The target is a WD40 repeat domain-containing protein from the FCB group of bacteria.

Target sequence: MLDLGVDTLRAVPGSNRFRIRDLATGNRHVWAATNKGLFRCASDDITWEPVKDHPAAEQSILAVDATGDTTWALTTTPPRLLVSSHPDSSWTVIDLPEAAGSTRARISAAGARAWVGTDFGIVRVNTRSGKSTTLNSIDGLLDDAVQAIRLDGDIVWVGTRAGASIYRWVDDFRDPGD

Starting binder, a 75-residue minibinder: LKRNIGFEFPNVDPSEKVTVIFTKEKDGKWTPTLKYGKMEKWGKPLINREELEEFRKKAIKEMKKQGIEIEVIEE

The two are predicted to dock like this:
Amino acid sequence: MLDLGVDTLRAVPGSNRFRIRDLATGNRHVWAATNKGLFRCASDDITWEPVKDHPAAEQSILAVDATGDTTWALTTTPPRLLVSSHPDSSWTVIDLPEAAGSTRARISAAGARAWVGTDFGIVRVNTRSGKSTTLNSIDGLLDDAVQAIRLDGDIVWVGTRAGASIYRWVDDFRDPGD
Amino acid sequence: LKRNIGFEFPNVDPSEKVTVIFTKEKDGKWTPTLKYGKMEKWGKPLINREELEEFRKKAIKEMKKQGIEIEVIEE
């Protein structure tokens, strides 16, 4: 057990080797989206390790989310959504050309659905089928550049410089082919 | 579902075409990729021909259970 001390900020060893763009806490790991790939740090050991033996996870990663044992990550060039519940064995890869050129992104995801906020709007992704759709200011979003996005049950909260929007989605959009 | 060589074969819509690609890397290992629809699933590198053939057999068997005949490519 690492002794972190009370009321003290401590640098995580080795974390200054790359630019961290996003962090997410899963059941067993803290995940970091970095310019050098997707990294994780186990709860019992403060050491950053790259996701091994999966070249897609070595690309520059713009955003990450983690819920339970599932991790989602967005690559930059080309933009792809990576999804895994077994990160040591396999990763699902979904092309997301809608995110091309975005300088920032945020992911909020659960189950088979991922919501990706980008400079160009929201990309809704069904991670079981690989199908995606885009919502932007033409569809009622207050500004295309998404600053924050948060899934809360059947509701997605979206923050932009022009204000917040909500989107109520239904369970039938979780299944492939809907 | 239980892993084989740590790969979780997905449930695939029978209307999808499925391809397994083995890509030989610089270090002599083979990266297996399952392509189906707009999706790819990349597995852990396989260290030799024996593991490659075991993966191939498992992929064919699993996809046949789902009613899918796969295409296999080595690169």

Every structure here, and every verdict on whether a change helps or hurts binding, comes from computation and not from a measurement.

The first mutant carries the replacements R3M, M39A and K44I, each made in the parent sequence, meaning the best binder so far. Predicted binding is strongly reduced, so the parent stays. In the parent, M39 on the binder's third strand lies against the target's I94, S129 and G130, while loop residue K44 pairs through its backbone with the target's S89. R3 has no steady contact. The mutant has no reliable modelled pose, so its new contacts can't be read. Alanine's smaller side chain probably fills less of the M39 site, but the three replacements aren't separated.

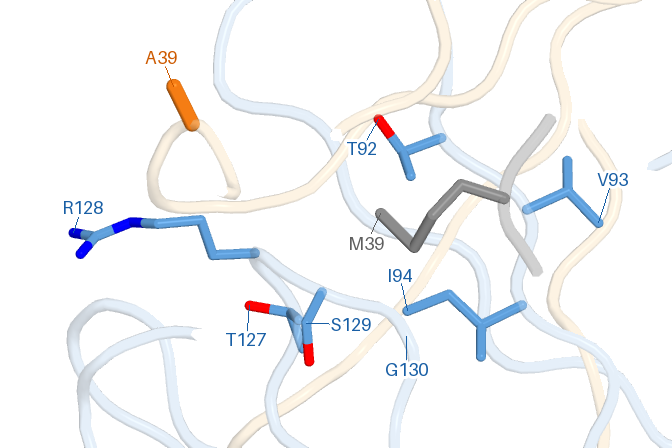
M39A laid onto the earlier design's pose, with the old side chain gray, the new one orange and the target's I94, S129 and G130 among the residues in blue. Throughout, dashed lines are the polar contacts of just the one model drawn; the description keeps to bonds found in a majority of the models.

Next come E8Q, Y36L and K38E. This mutant is much less likely to bind, by the model. Loop residue E8 touches the target's H86 and hydrogen-bonds to its S89 and S90; Y36 and K38 make only light contact, K38 near the target's I94, D95 and G130. No dependable pose emerges. K38E puts a negative charge near the acidic D95, a plausible problem, though E8Q also removes a charge and either could matter.

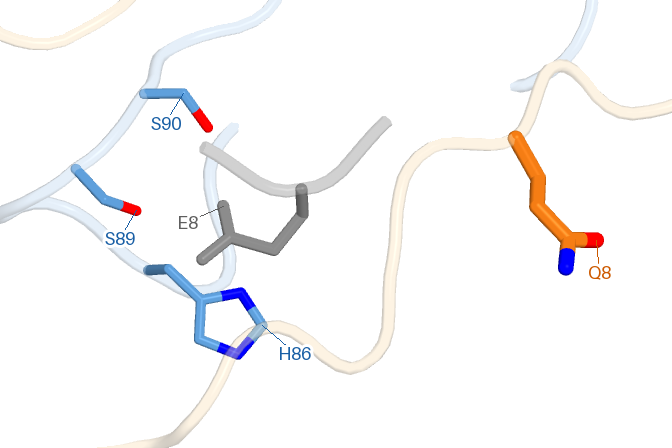
E8Q laid onto the earlier design's pose, near the target's H86, S89 and S90.

R3S and E8L follow. The pair is predicted to be damaging, though less severely than the previous two mutants. R3 again has no steady target contact, which points to E8 as the likelier cause. Leucine can't hydrogen-bond through its side chain, so it is a poor substitute beside two target serines. The pose is too uncertain to confirm that.

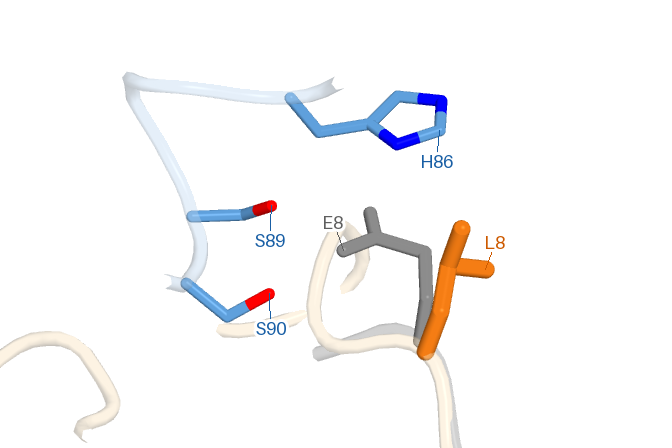
E8L laid onto the earlier design's pose, near the target's H86, S89 and S90.

Another mutant combines F7L, M39S and E40D. The modelled interface deteriorates badly. F7, in the loop before E8, rests on the target's S90; M39 covers I94, S129 and G130; E40 pairs backbone to backbone with the target's V93. Without a trustworthy pose, the blame can't be divided. Two replacements shrink hydrophobic side chains, which probably costs contact area.

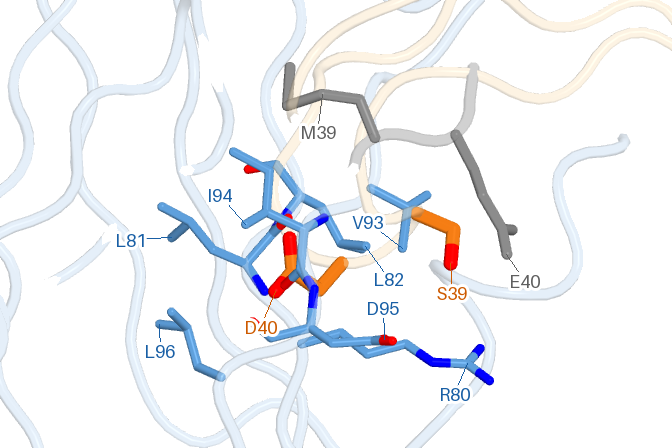
M39S and E40D laid onto the earlier design's pose, near the target's V93, I94 and D95.

K38R, E40S and K41Q are tried together. Predicted binding is improved, and all three carry forward into the new parent. R38 now forms a salt bridge with the target's E98, bonds to D95 and S132, and lies against G130. S40 keeps the backbone pairing with V93, and Q41 adds a hydrogen bond to S90 and T92. Arginine's positive charge suits this acidic patch, and glutamine's polar amide suits the serine and threonine, though their shares are unknown.

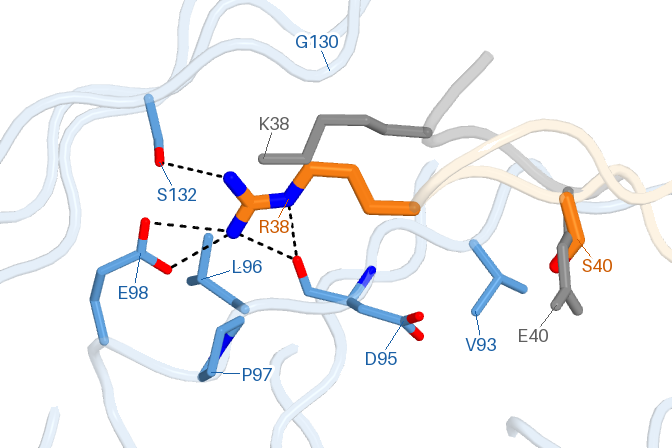
K38R and E40S, near the target's V93, D95, E98, G130 and S132.

Now N11K and P45Y. This mutant is much more likely to bind, by the model, and both replacements are kept. K11 touches nothing steadily, before or after. At loop position 45, proline rested only on the target's D53; tyrosine covers D53, H54, P55 and E58, hydrogen-bonds to E58 and pairs with D53 through its backbone. A large aromatic ring with a polar hydroxyl plausibly explains the gain. R38, meanwhile, gives up its bonds to D95 and E98 and shifts onto K131, so that salt bridge isn't essential to the improvement.

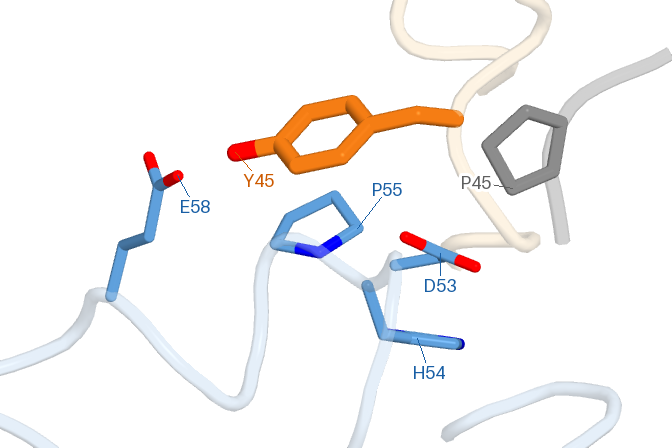
P45Y, near the target's D53, H54, P55 and E58.

F7L returns, this time with K29F. Predicted binding is sharply reduced, and the parent sequence stands. F7 sits on the target's S90 and bonds to S89 through its backbone, while K29, on the second strand, has no steady contact. Leucine lacks the aromatic ring, which may matter here, but an exposed new phenylalanine at 29 could also do harm, and the pose is unreliable.

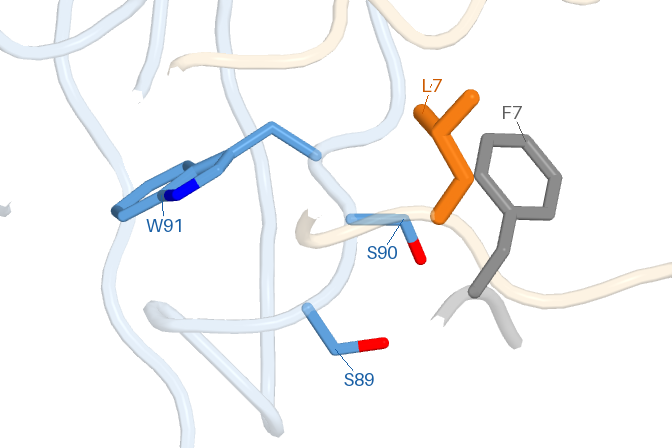
F7L laid onto the earlier design's pose, near the target's S89, S90 and W91.

The next replacements are G6N, E25T and T33I. Together they are predicted to be advantageous, and all three join the parent sequence. G6, in the loop, only grazes the target's S89; N6 lies against it and bonds to it through its backbone. Positions 25 and 33 touch nothing steadily in either version. N6's added side chain offers more surface to S89, the likeliest visible reason, although the other two may help indirectly.

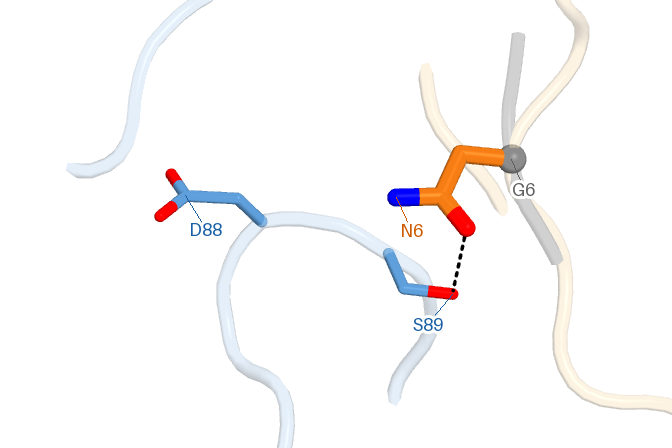
G6N, near the target's D88 and S89.

E8W, M39Q and G43W make a bulkier set. The mutant is far less likely to bind, by the model. E8 now bonds to the target's S89 and S90 through its backbone, M39 covers I94, R128, S129 and G130, and G43 lies lightly near H54, P55, S89 and S90. No pose can be trusted. Two tryptophans are probably hard to fit where the binder already sits close, and glutamine is more polar than methionine.

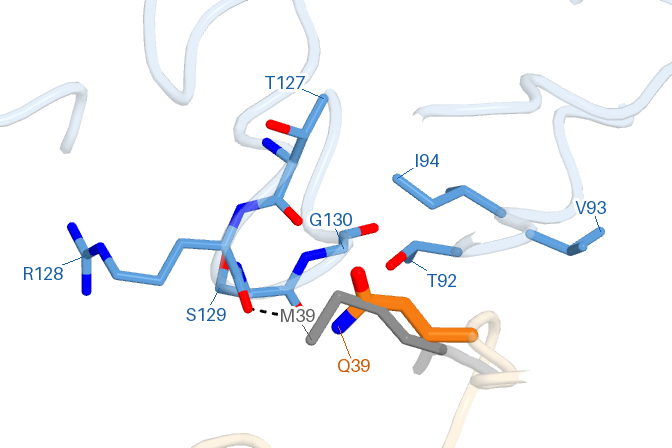
M39Q, near the target's I94, R128, S129 and G130.

F7R, D13N and Y45F are combined next. Predicted binding falls steeply. This time the pose is readable: R7 only skims the target's S90, and N6 loses its contacts with S89. F45 still covers D53, H54, P55 and E58 but, having no hydroxyl, loses the hydrogen bond to E58. D13 has no steady contact. Losing the aromatic ring at 7 and the hydroxyl at 45 both fit the result.

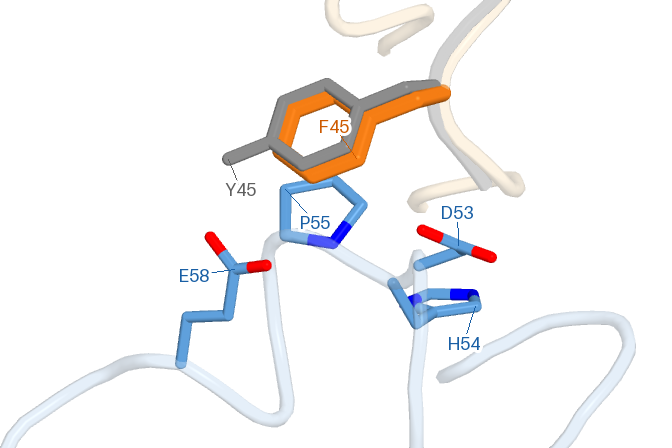
Y45F, near the target's D53, H54, P55 and E58.

N6Q and Q41S come as a pair. The modelled interface deteriorates markedly. Q6 has no steady contact, where N6 held the target's S89. S41 merely grazes W91, where Q41 bonded to S90 and T92 and lay across W91. Serine is probably too short to do glutamine's work on this strand, but position 6 fails as well.

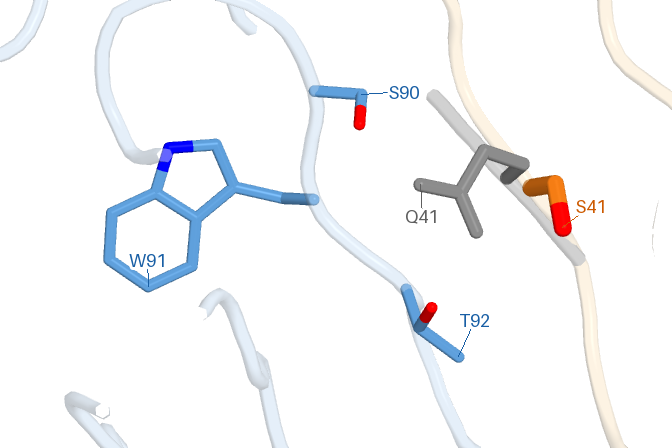
Q41S, near the target's S90, W91 and T92.

N6H, K29H and W42Q follow. They are predicted to be severely damaging. H6 keeps N6's contacts with the target's S89, and K29 only grazed D53. On the third strand, W42 covers P55, A56, R80 and V93; Q42 holds only V93, plus the backbone pairing with W91. R38 regains its bonds to D95 and E98, yet that doesn't rescue the mutant. The loss of a large aromatic surface is the likeliest reason.

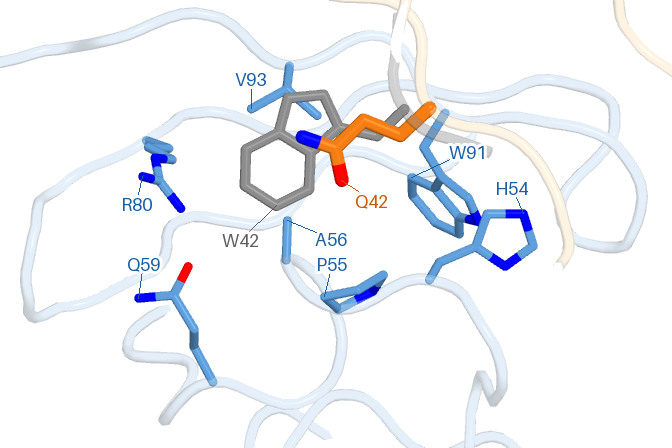
W42Q, near the target's P55, A56, R80, W91 and V93.

S40T, Q41H and K44R are next. Again, predicted binding is greatly reduced. T40 keeps its backbone pairing with the target's V93, and R44 actually gains contacts with D53 and S89. H41, however, holds only T92, losing S90 and W91. That loss is the clearest clue, though it may not be the whole story; more contacts at 44 evidently don't compensate.

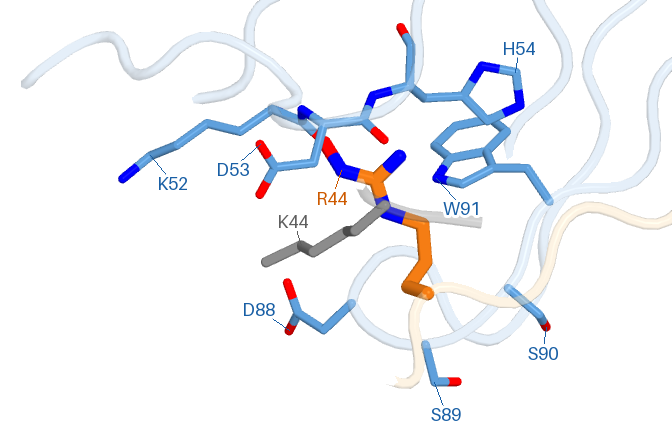
K44R, near the target's D53, H54, D88 and S89.

Then S40M, W42L and K44Y. This mutant is much less likely to bind, by the model. The parent's W42 spans the target's P55, A56, R80 and V93, and K44 lies against H54 and D88. The new pose is not dependable. Leucine is hydrophobic but smaller than tryptophan and not aromatic, and tyrosine drops the positive charge beside D88; either may contribute.

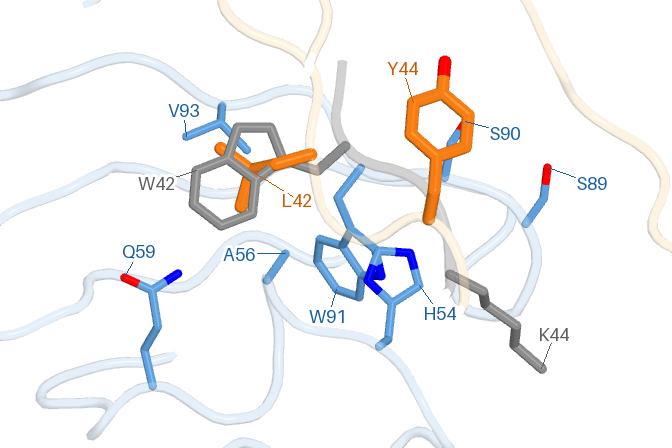
W42L and K44Y laid onto the earlier design's pose, near the target's H54, A56, S89, W91 and V93.

R38W, S40E and Q41S share one strand edge. Predicted binding drops heavily. R38 lies on the target's G130 and K131, S40 pairs with V93 through its backbone, and Q41 serves S90, W91 and T92. With no reliable pose, the contacts can't settle the cause. S41 again gives up glutamine's longer amide, and W38 gives up a positive charge.

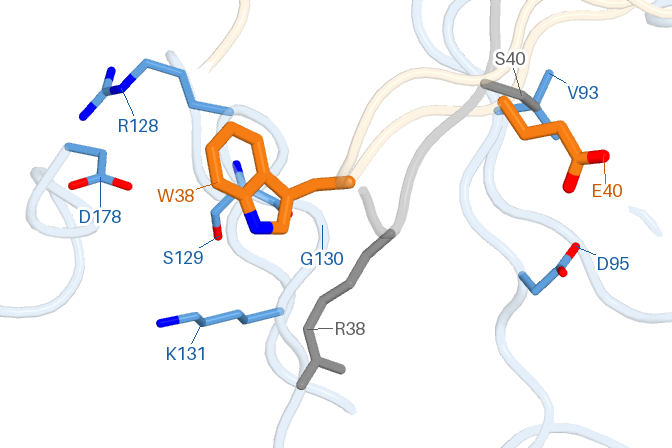
R38W and S40E laid onto the earlier design's pose, near the target's V93, D95, G130 and K131.

F7S and Q41N are paired. The mutant is predicted to be damaging, if less drastically. S7 slips off the target's S90 and only skims S89. N41 keeps a hydrogen bond to S90 but loses T92 and W91. Both side chains are smaller than those they replace, which fits the lost contact.

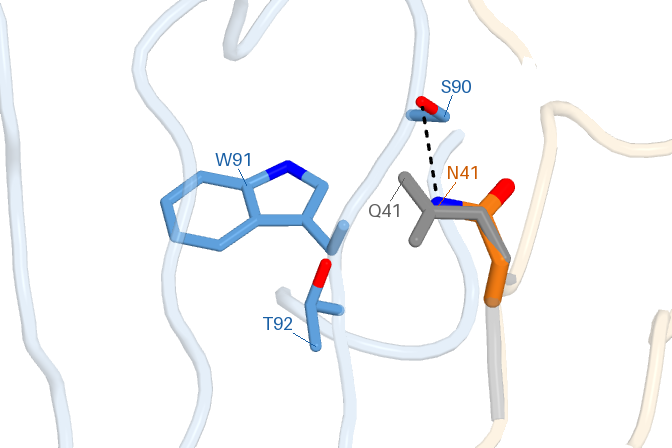
Q41N, near the target's S90, W91 and T92.

N6L, T31I and S40A are made together. Predicted binding is essentially unchanged, so the parent sequence is retained. L6 still lies on the target's S89 but loses the backbone bond, I31 still rests on P55, and A40 still pairs with V93. Position 40 works through its backbone, so a small side chain there is plausibly enough.

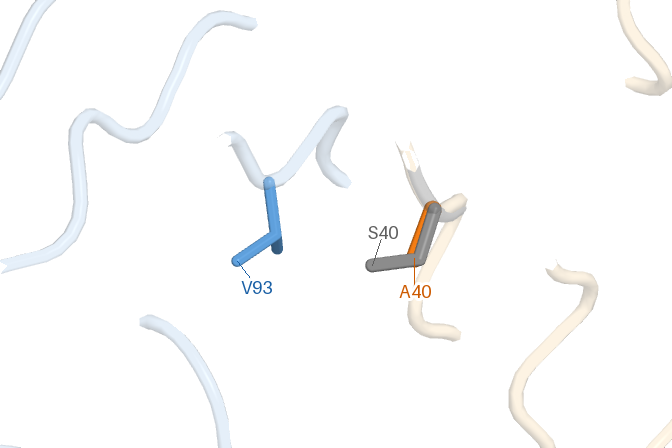
S40A, near the target's V93.

The next mutant has E8L, T31P and M39L. It is far less likely to bind, by the model. E8 bonds to the target's S89 and S90 through its backbone, T31 rests on P55, and M39 covers I94, R128, S129 and G130. The pose is unreliable. Proline on a strand is a likely disruption, but leucine at 8 or 39 may share the blame.

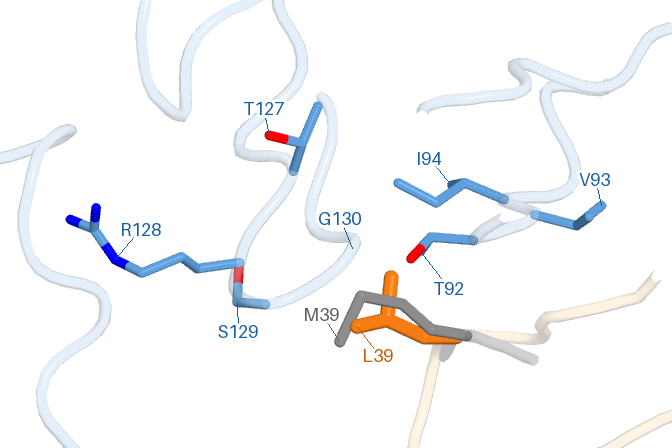
M39L laid onto the earlier design's pose, near the target's I94, R128, S129 and G130.

The best design overall is the parent sequence that came out of G6N, E25T and T33I, and its predicted binding is far better than the starting binder's.

Final sequence: LKRNINFEFPKVDPSEKVTVIFTKTKDGKWTPILKYGRMSQWGKYLINREELEEFRKKAIKEMKKQGIEIEVIEE

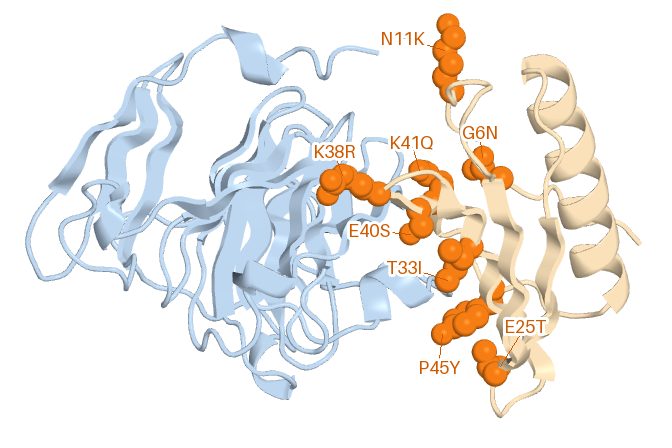
The whole final complex, target pale blue and binder pale orange, with the side chains that differ from the start as orange spheres.

What does this target want? The predictions favor a large aromatic at 42, over the target's P55, A56, R80 and V93, and a tyrosine at 45, where ring and hydroxyl serve D53, P55 and E58. They favor phenylalanine at 7, against S90; leucine, arginine and serine all appear in losing mutants. Glutamine suits 41, where it reaches S90, W91 and T92; serine, asparagine and histidine each hold less wherever the pose can be read. Methionine at 39 and glutamate at 8 are best left alone, since every mutant changing them loses, though always in company. At 38, a positive charge is the safer choice near D95 and E98.

Position 40 needs its backbone pairing with V93 more than any particular side chain: serine and alanine both do well, while larger or acidic choices appear only in losing mixtures. Position 6 favors asparagine, with leucine apparently tolerated. At 44, keep lysine, as isoleucine, arginine and tyrosine all come with losses. Avoid trimming the aromatics, placing acid at 38, or crowding the loops with tryptophan. Because the replacements were always tested in groups, treat each of these as a lead to test singly, not a settled rule.